# A nanobody at a helix-and-loop surface of YtrA

A surface that mixes exposed backbone, charged side chains and nonpolar patches asks a binder to satisfy several kinds of chemistry at once. The clostridial HTH-type transcriptional repressor YtrA posed this problem to a 125-residue nanobody.

Target sequence: MIYDEWVFHDVEHIYLQLIKKIRCAIYSGQLSAGEKIPSVREMAKILHINPNTVMRAYKIVSNDKLIVSYRNGQYSVTTDEQYIAKSERILQRYFVVLTSIICLH

Starting nanobody: EVQLVESGGGLVEAGGSLRLSCVASGLTSVILSMAWFRQVPGQEREFVSHIRVIKDKTYYADSVKGRFTISRDNAKNAMYLQMNELKPDDTAVYYCAAGLFGGGLLTEPEDYVFWGQGTQVTVSS

In silico complex, binder last:
């Protein structure tokens, strides 16, 4: 699983780092549109971090419409591939940290 | 800072095959998607196919699905388009394109940053 390779440093809040990792995985294609992602509890276990930290990160990414929550506590990447492409084009136009965003890892 | 060079175009009879190549050079580590577009004079560029660097996931326009196969050789920084069962309607200038992302639908020219010079494919009846 790609999540086993995710490491966190102490220079930035963990929930911000998690948001960036999720976004990068989506925009790079590591996570495909519609692909299931771990629940808050499952992700917290995988990453060895507080579930509240995961919940905070998931809420922010979900508010940005990049992931979708389901009634059973499951999450997935949005199926809206056009929305993902639009978000990618916006990042591309600004150039501001393209290598940072794409090549974070 | 990334350069793309196409090759392999030419004249072929209907029903024939061609293989296009696109070689990338420069800062190729930024590339997360590569694509083929084609253009007939006086028309907009038409999406043909793309390949995503992560997982080598491919996607095809309906008009070429089943006849064309896109592939990639990471060691050579190269992308290929095998074109079989060619039709006169496939006649166009074919462009190689490369992009910085691999997540979205990636079927629009605006999704791609780097472009090659184009190679002419002509299919005679």
């Amino acid at each position: 699983m790609i999540y086993d390779e995710w490491v966190f440093h102490d220079v930035e809040h963990i929930y911000l780092q998690l948001i960036k990792k999720i976004r990068c995985a989506i925009y790079s294609g590591q996570l495909s549109a519609g692909e299931k992602i771990p629940s808050v509890r499952e992700m917290a276990k995988i990453l060895h971090i507080n579930p509240n930290t995961v919940m905070r990160a998931y809420k922010i990414v979900s508010n940005d419409k990049l992931i979708v929550s389901y009634r059973n506590g499951q999450y997935s990447v949005t199926t809206d591939e056009q929305y993902i492409a639009k978000s990618e084009r916006i990042l591309q136009r600004y150039f501001v940290v393209l290598t940072s965003i794409i090549c974070l890892h | 800072e990334v350069q793309l060079v196409e090759s392999g175009g030419g004249l072929v009879e209907a029903g024939g095959s061609l293989r296009l190549s696109c070689v990338a050079s420069g800062l190729t580590s930024v590339i997360l998607s590569m694509a083929w577009f084609r253009q007939v004079p006086g028309q907009e560029r038409e999406f043909v196919s793309h390949i995503r660097v992560i997982k080598d996931k491919t996607y095809y326009a309906d008009s070429v699905k089943g006849r064309f196969t896109i592939s990639r050789d990471n060691a050579k920084n190269a992308m290929y388009l095998q074109m079989n069962e060619l039709k006169p309607d496939d006649t166009a200038v074919y462009y190689c394109a490369a992009g910085l992302f691999g997540g979205g639908l990636l079927t629009e020219p605006e999704d791609y940053v780097f472009w090659g010079q184009g190679t002419q494919v002509t299919v005679s009846s």

Nothing was measured in a laboratory: all structures and outcomes were computational predictions. Residues are numbered sequentially along each chain, without an antibody scheme, and belong to the nanobody unless assigned to the target. Each candidate was compared with its parent, the best design so far.

At the start, CDR3 lay against helical parts of the target, including its Tyr27, Glu81, Glu88, Arg89 and Gln92. CDR2 met the target's Glu81 and its loop at Gly29 and Gln30, while CDR1 touched target Ser28.

## The flanks of CDR3

The first candidate, p.Leu100Arg/p.Glu108Gly, replaced residues that only grazed target Ile102 and Arg89, respectively. Predicted affinity turned out far lower, and no reliable binding pose emerged. Adding a positive charge while removing a negative one may have been unfavorable near target Arg89, but the two effects were not separated.

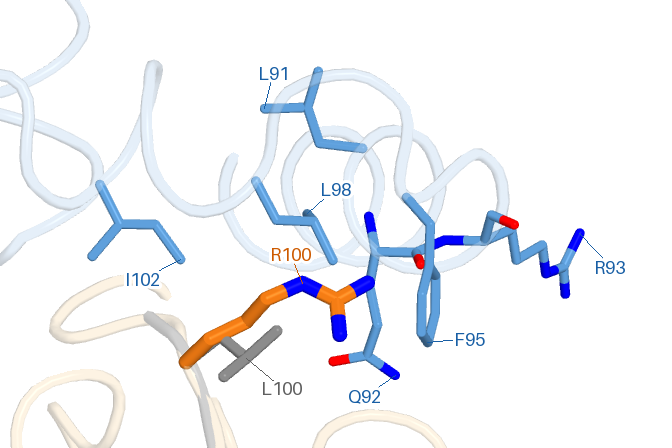
The p.Leu100Arg substitution is overlaid on the parent's pose near target Gln92, Phe95 and Ile102, with the old side chain gray, the new one orange and target residues blue. These views use one predicted model apiece and draw its polar contacts as dashes; some don't hold up in repeat predictions, and the text doesn't count them.

In p.Val113Leu, a valine resting on target Gln92 grew by one carbon. The variant seemed, in the model, to bind about as strongly as the parent and was not kept. Leu113 additionally reached target Phe95 and Val96, and Leu100 met target Gln92, but the Glu110 backbone lost its hydrogen bond to that glutamine. These changes may have cancelled out.

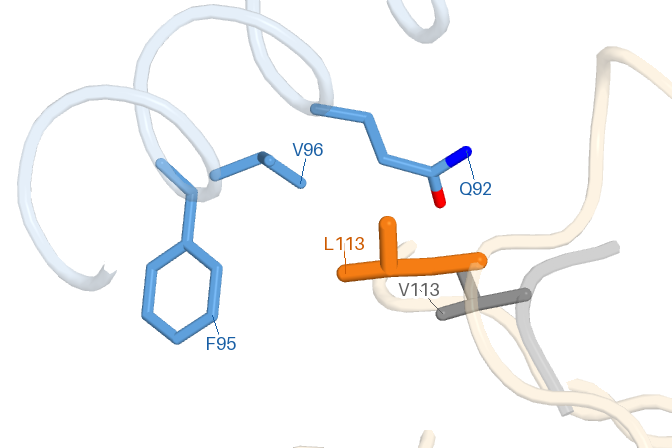
The p.Val113Leu substitution is shown with target Gln92, Phe95 and Val96.

Next, p.Asp111Asn neutralized an aspartate that formed a salt bridge with target Arg89. The substitution left predicted affinity about unchanged, and the parent stayed. Asn111 still lay against the arginine, while Lys55, Leu100 and Leu106 gained contacts with target Ser32, Ser100 and Ala85, respectively. The salt bridge therefore appeared replaceable.

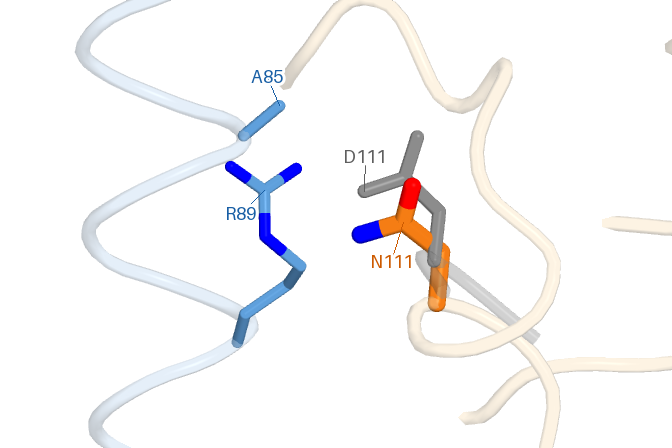
The p.Asp111Asn substitution appears beside target Ala85 and Arg89.

## The middle of CDR3

The pair p.Leu105Ile/p.Val113Gln altered the valine on target Gln92 and a leucine that held target Glu81 through packing and a hydrogen bond between backbones. Computed affinity came out far lower, with no dependable pose. Isoleucine branches close to the main chain and might have disturbed that bond, although the polar glutamine could also have contributed.

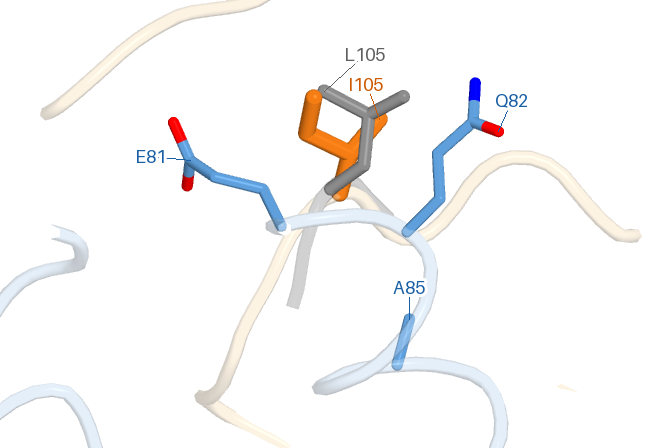
The p.Leu105Ile substitution is shown with target Glu81, Gln82 and Ala85.

With p.Gly103Arg, a side chain was added where the backbone hydrogen-bonded to target Tyr27 and Glu88. This variant was predicted to bind far less strongly than the parent and could not be placed with confidence. Glycine probably permitted a close approach, or a backbone bend, that a large residue could not.

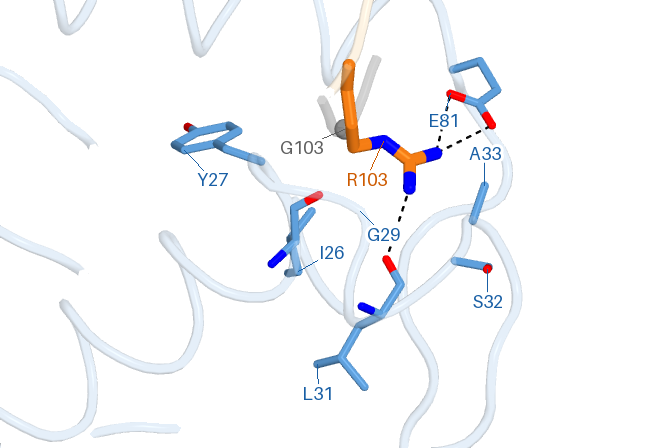
The p.Gly103Arg substitution appears near target Ile26, Tyr27 and Glu81.

The candidate p.Ser29Tyr/p.Leu105Phe put aromatic rings in place of a CDR1 serine with no lasting contact and the leucine on target Glu81. The substitutions severely compromised modelled affinity and left no credible pose. Phenylalanine may have fitted the leucine's space poorly, though the tyrosine's part was unknown.

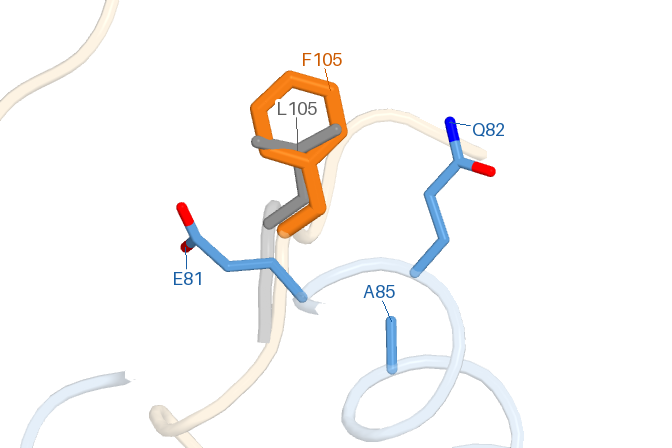
The p.Leu105Phe substitution is drawn with target Glu81, Gln82 and Ala85.

## The charged helix and the neighboring loop

In p.Leu106Asn/p.Asp111Asn, amides replaced a leucine that brushed target Ala85 and Glu88 and the aspartate paired with target Arg89. Predicted affinity turned out higher, and this candidate became the parent. Asn106 hydrogen-bonded to target Glu88, Asn111 to target Arg89 and the target's Ala85 backbone, and Lys55 to target Ser32. Since Asn111 alone had been neutral, the gain apparently required the change at 106, by itself or in combination. Removing the bulky leucine may have let the loop settle against the polar helix.

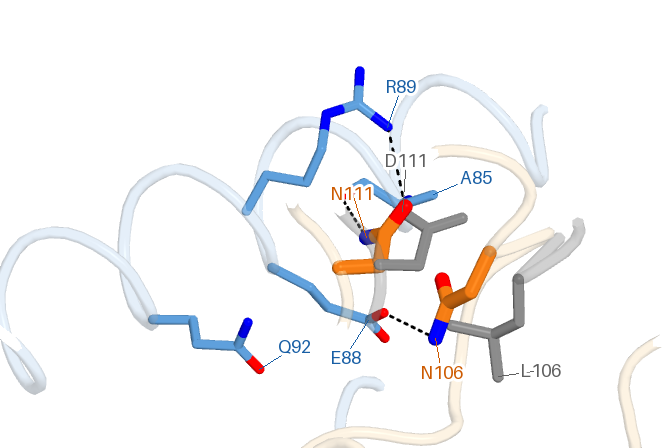
The p.Leu106Asn/p.Asp111Asn pair appears with target Ala85, Glu88 and Arg89.

Both residues changed by p.Lys57His/p.Leu105Lys touched target Glu81, the lysine through a salt bridge and the leucine through packing and its backbone. The variant seemed to bind less strongly in the prediction and was dropped. His57 made no persistent contact, whereas Lys105 kept the backbone bond and lay against target Glu81 and Gln82. The lost salt bridge was a plausible cause, but was not tested alone.

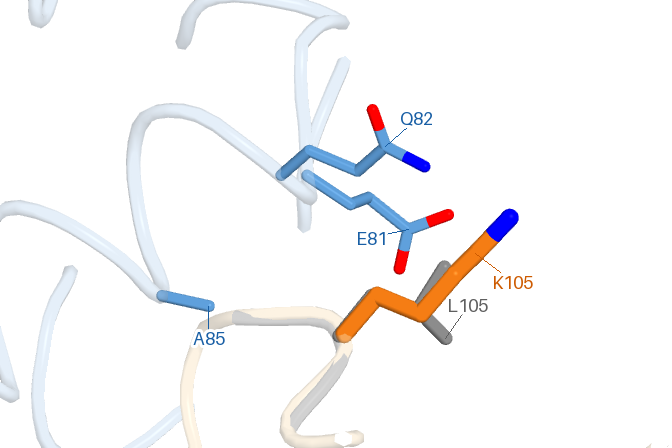
The p.Leu105Lys substitution is shown beside target Glu81, Gln82 and Ala85.

In CDR2, p.Lys55Gln replaced a lysine that hydrogen-bonded to the target's Gln30 backbone and Ser32 and paired with its Glu35. The substitution boosted predicted affinity and was carried forward. Gln55 gave up those contacts, instead resting on target Gly29 and hydrogen-bonding to its backbone. The contacts did not explain the gain, although a neutral amide generally costs less to withdraw from water than a charge does.

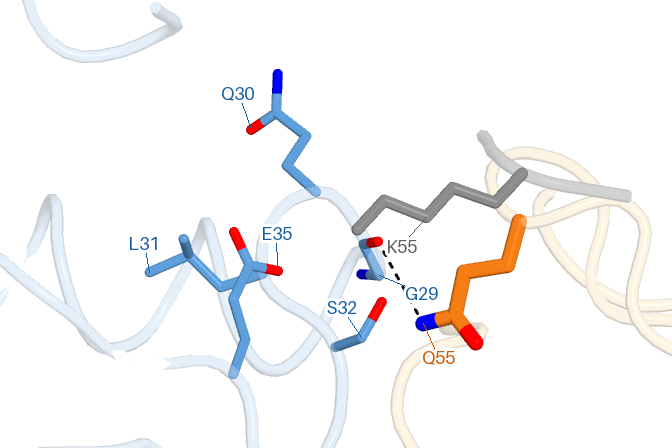
The p.Lys55Gln substitution appears with target Gly29, Gln30, Ser32 and Glu35.

## Around the target's Tyr27

The pair p.Phe101Arg/p.Asn111Asp removed a ring nestled among target Tyr27, Glu88, Leu91, Gln92 and Thr99, and an asparagine bonded to target Ala85, Arg89 and Gln92. Computed affinity proved far lower, and no trustworthy pose remained. Arginine was probably a poor match for the ring's partly nonpolar seat, though the restored aspartate could have shared the blame.

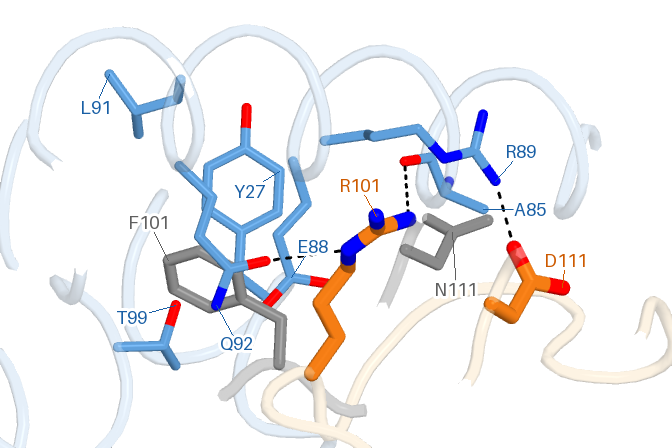
The p.Phe101Arg/p.Asn111Asp pair is drawn with target Tyr27, Glu88, Arg89 and Leu91.

In p.Ser29Ala/p.Leu32Arg/p.Gly103Tyr/p.Glu108Asn, the serine had skimmed target Leu104, the leucine and glutamate had leaned on target Ser28 and Arg89, respectively, and the glycine had bonded to target Tyr27 and Glu88. The variant was expected to bind far more weakly than the parent, and its placement was uncertain. Crowding at 103 would fit the earlier arginine result, without clearing the other substitutions.

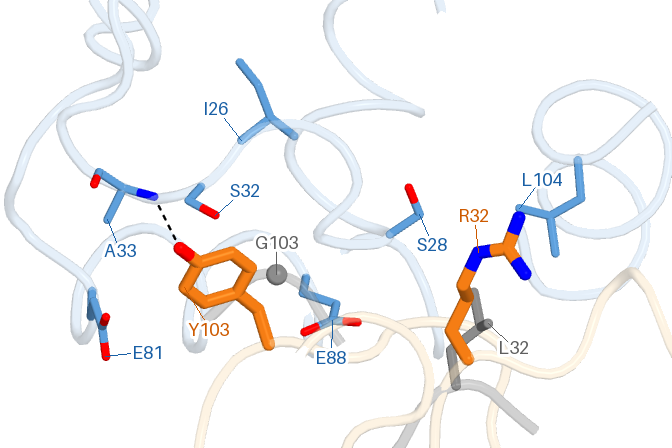
The p.Leu32Arg/p.Gly103Tyr substitutions appear near target Ile26, Ser28 and Glu88.

The single change p.Gly102Glu affected a glycine whose backbone bonded to that of target Tyr27. It sharply reduced predicted affinity, leaving no reliable pose. A side chain may have obstructed the meeting of the backbones, and its negative charge may have been repelled by target Glu88.

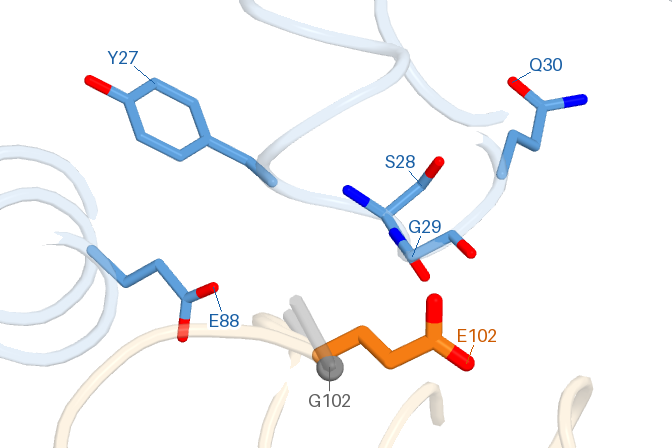
The p.Gly102Glu substitution is overlaid on the parent's pose near target Tyr27, Ser28 and Glu88.

The candidate p.Phe101Val/p.Gly103His/p.Leu105Gly/p.Asn106Leu changed the ring and glycine that met target Tyr27 and Glu88, the leucine on target Glu81 and Gln82, and the asparagine bonded to target Glu88. Modelled affinity came out far lower, without a convincing pose. Lost packing, lost hydrogen bonding and added bulk at 103 were all possible causes.

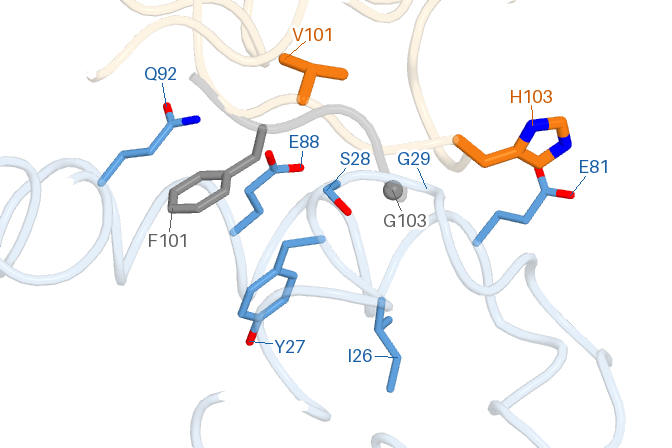
The p.Phe101Val/p.Gly103His substitutions are shown with target Tyr27, Glu88 and Gln92.

## The rim of the interface

The set p.Val30Ser/p.Gln55Lys/p.Leu100Ile/p.Asn106Gly spanned all three CDRs. Val30 had touched target Leu104, Gln55 target Gly29, Leu100 target Gln92 and Val96, and Asn106 target Glu88. The variant was predicted to bind more strongly and became the parent. Lys55 regained its bonds to target Gln30, Ser32 and Glu35, but Ser30 had no stable partner, and Ile100 and Gly106 only grazed target Gln92 and Ala85, respectively. These contacts offered no clear explanation, especially as glutamine had earlier outperformed lysine at 55. The Asn106 hydrogen bond was evidently dispensable here.

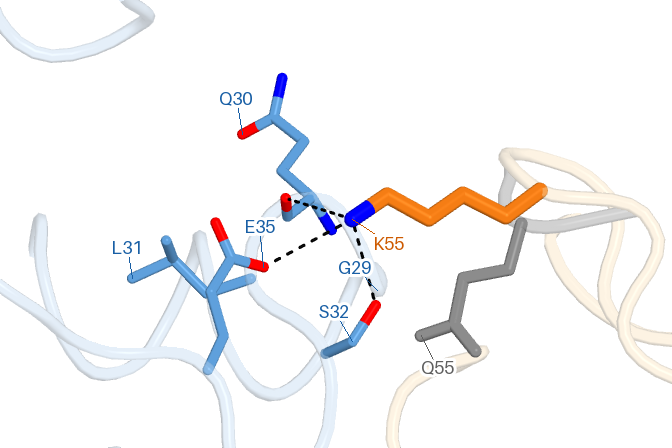
The p.Gln55Lys substitution appears beside target Gly29, Gln30, Ser32 and Glu35.

With p.Lys55Asn/p.Lys57Asn/p.Glu108Asp/p.Asn111Gln, the lysines paired with target Glu35 and Glu81 were neutralized, the glutamate on target Arg89 was shortened, and the asparagine bonded to target Ala85 and Arg89 was lengthened. The substitutions greatly weakened computed affinity, and no pose could be trusted. Lost charge pairing and altered reach may both have mattered.

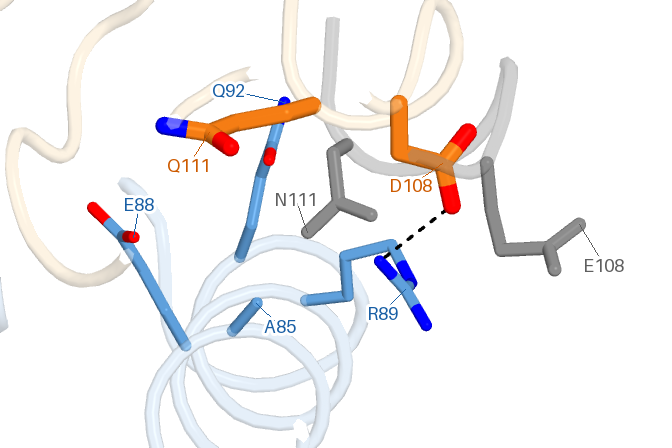
The p.Glu108Asp/p.Asn111Gln substitutions are drawn with target Ala85, Glu88 and Arg89.

The pair p.Leu105Ile/p.Asn111Asp exchanged the leucine on target Glu81 and the asparagine bonded to target Ala85 and Arg89 for residues of similar size. Predicted affinity turned out far lower. Ile105 still touched target Glu81 but lacked the backbone bond, while Asp111 traded the amide's hydrogen bonds for a salt bridge with target Arg89. Both candidates containing Ile105 had now fared badly, casting suspicion on its branching, though neither isolated it.

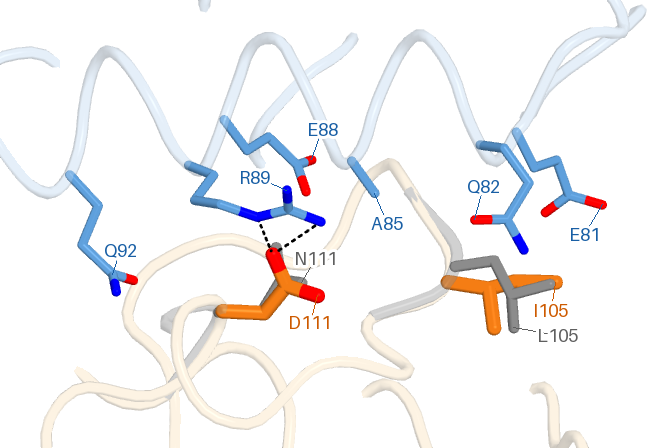
The p.Leu105Ile/p.Asn111Asp pair appears with target Glu81, Ala85 and Arg89.

## The interface as a whole

The best design differed from the start by p.Val30Ser/p.Leu100Ile/p.Leu106Gly/p.Asp111Asn. Its predicted binding was far better than the starting nanobody's, with moderate confidence in the modelled interface.

Final nanobody: EVQLVESGGGLVEAGGSLRLSCVASGLTSSILSMAWFRQVPGQEREFVSHIRVIKDKTYYADSVKGRFTISRDNAKNAMYLQMNELKPDDTAVYYCAAGIFGGGLGTEPENYVFWGQGTQVTVSS

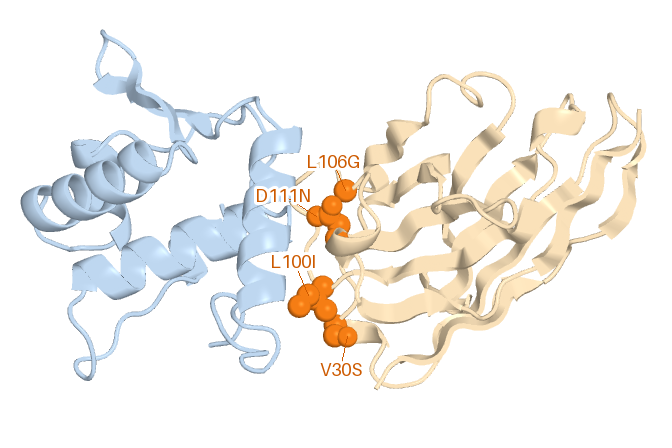
The whole final complex is shown with the target pale blue, the nanobody pale orange and side chains that differ from the start as orange spheres.

The predictions favored an intact CDR3 core: aromatic Phe101 against target Tyr27 and Leu91, glycines at 102 to 104 offering backbone bonds to target Tyr27 and Glu88, and leucine at 105 on target Glu81. Large side chains at 102 or 103 were the clearest things to avoid. Every candidate that replaced Phe101 or Leu105 also lost ground, though always alongside other changes.

Around that core, the favored designs kept Leu32 and Ile54 packed along target Ser28 to Gln30, and positive Arg52 and Lys57 beside target Glu81. Position 55 accommodated a long polar residue, with glutamine preferred to lysine in the only direct comparison. Facing target Ala85 to Arg89, the predictions favored asparagine at 111 together with asparagine or glycine, rather than leucine, at 106.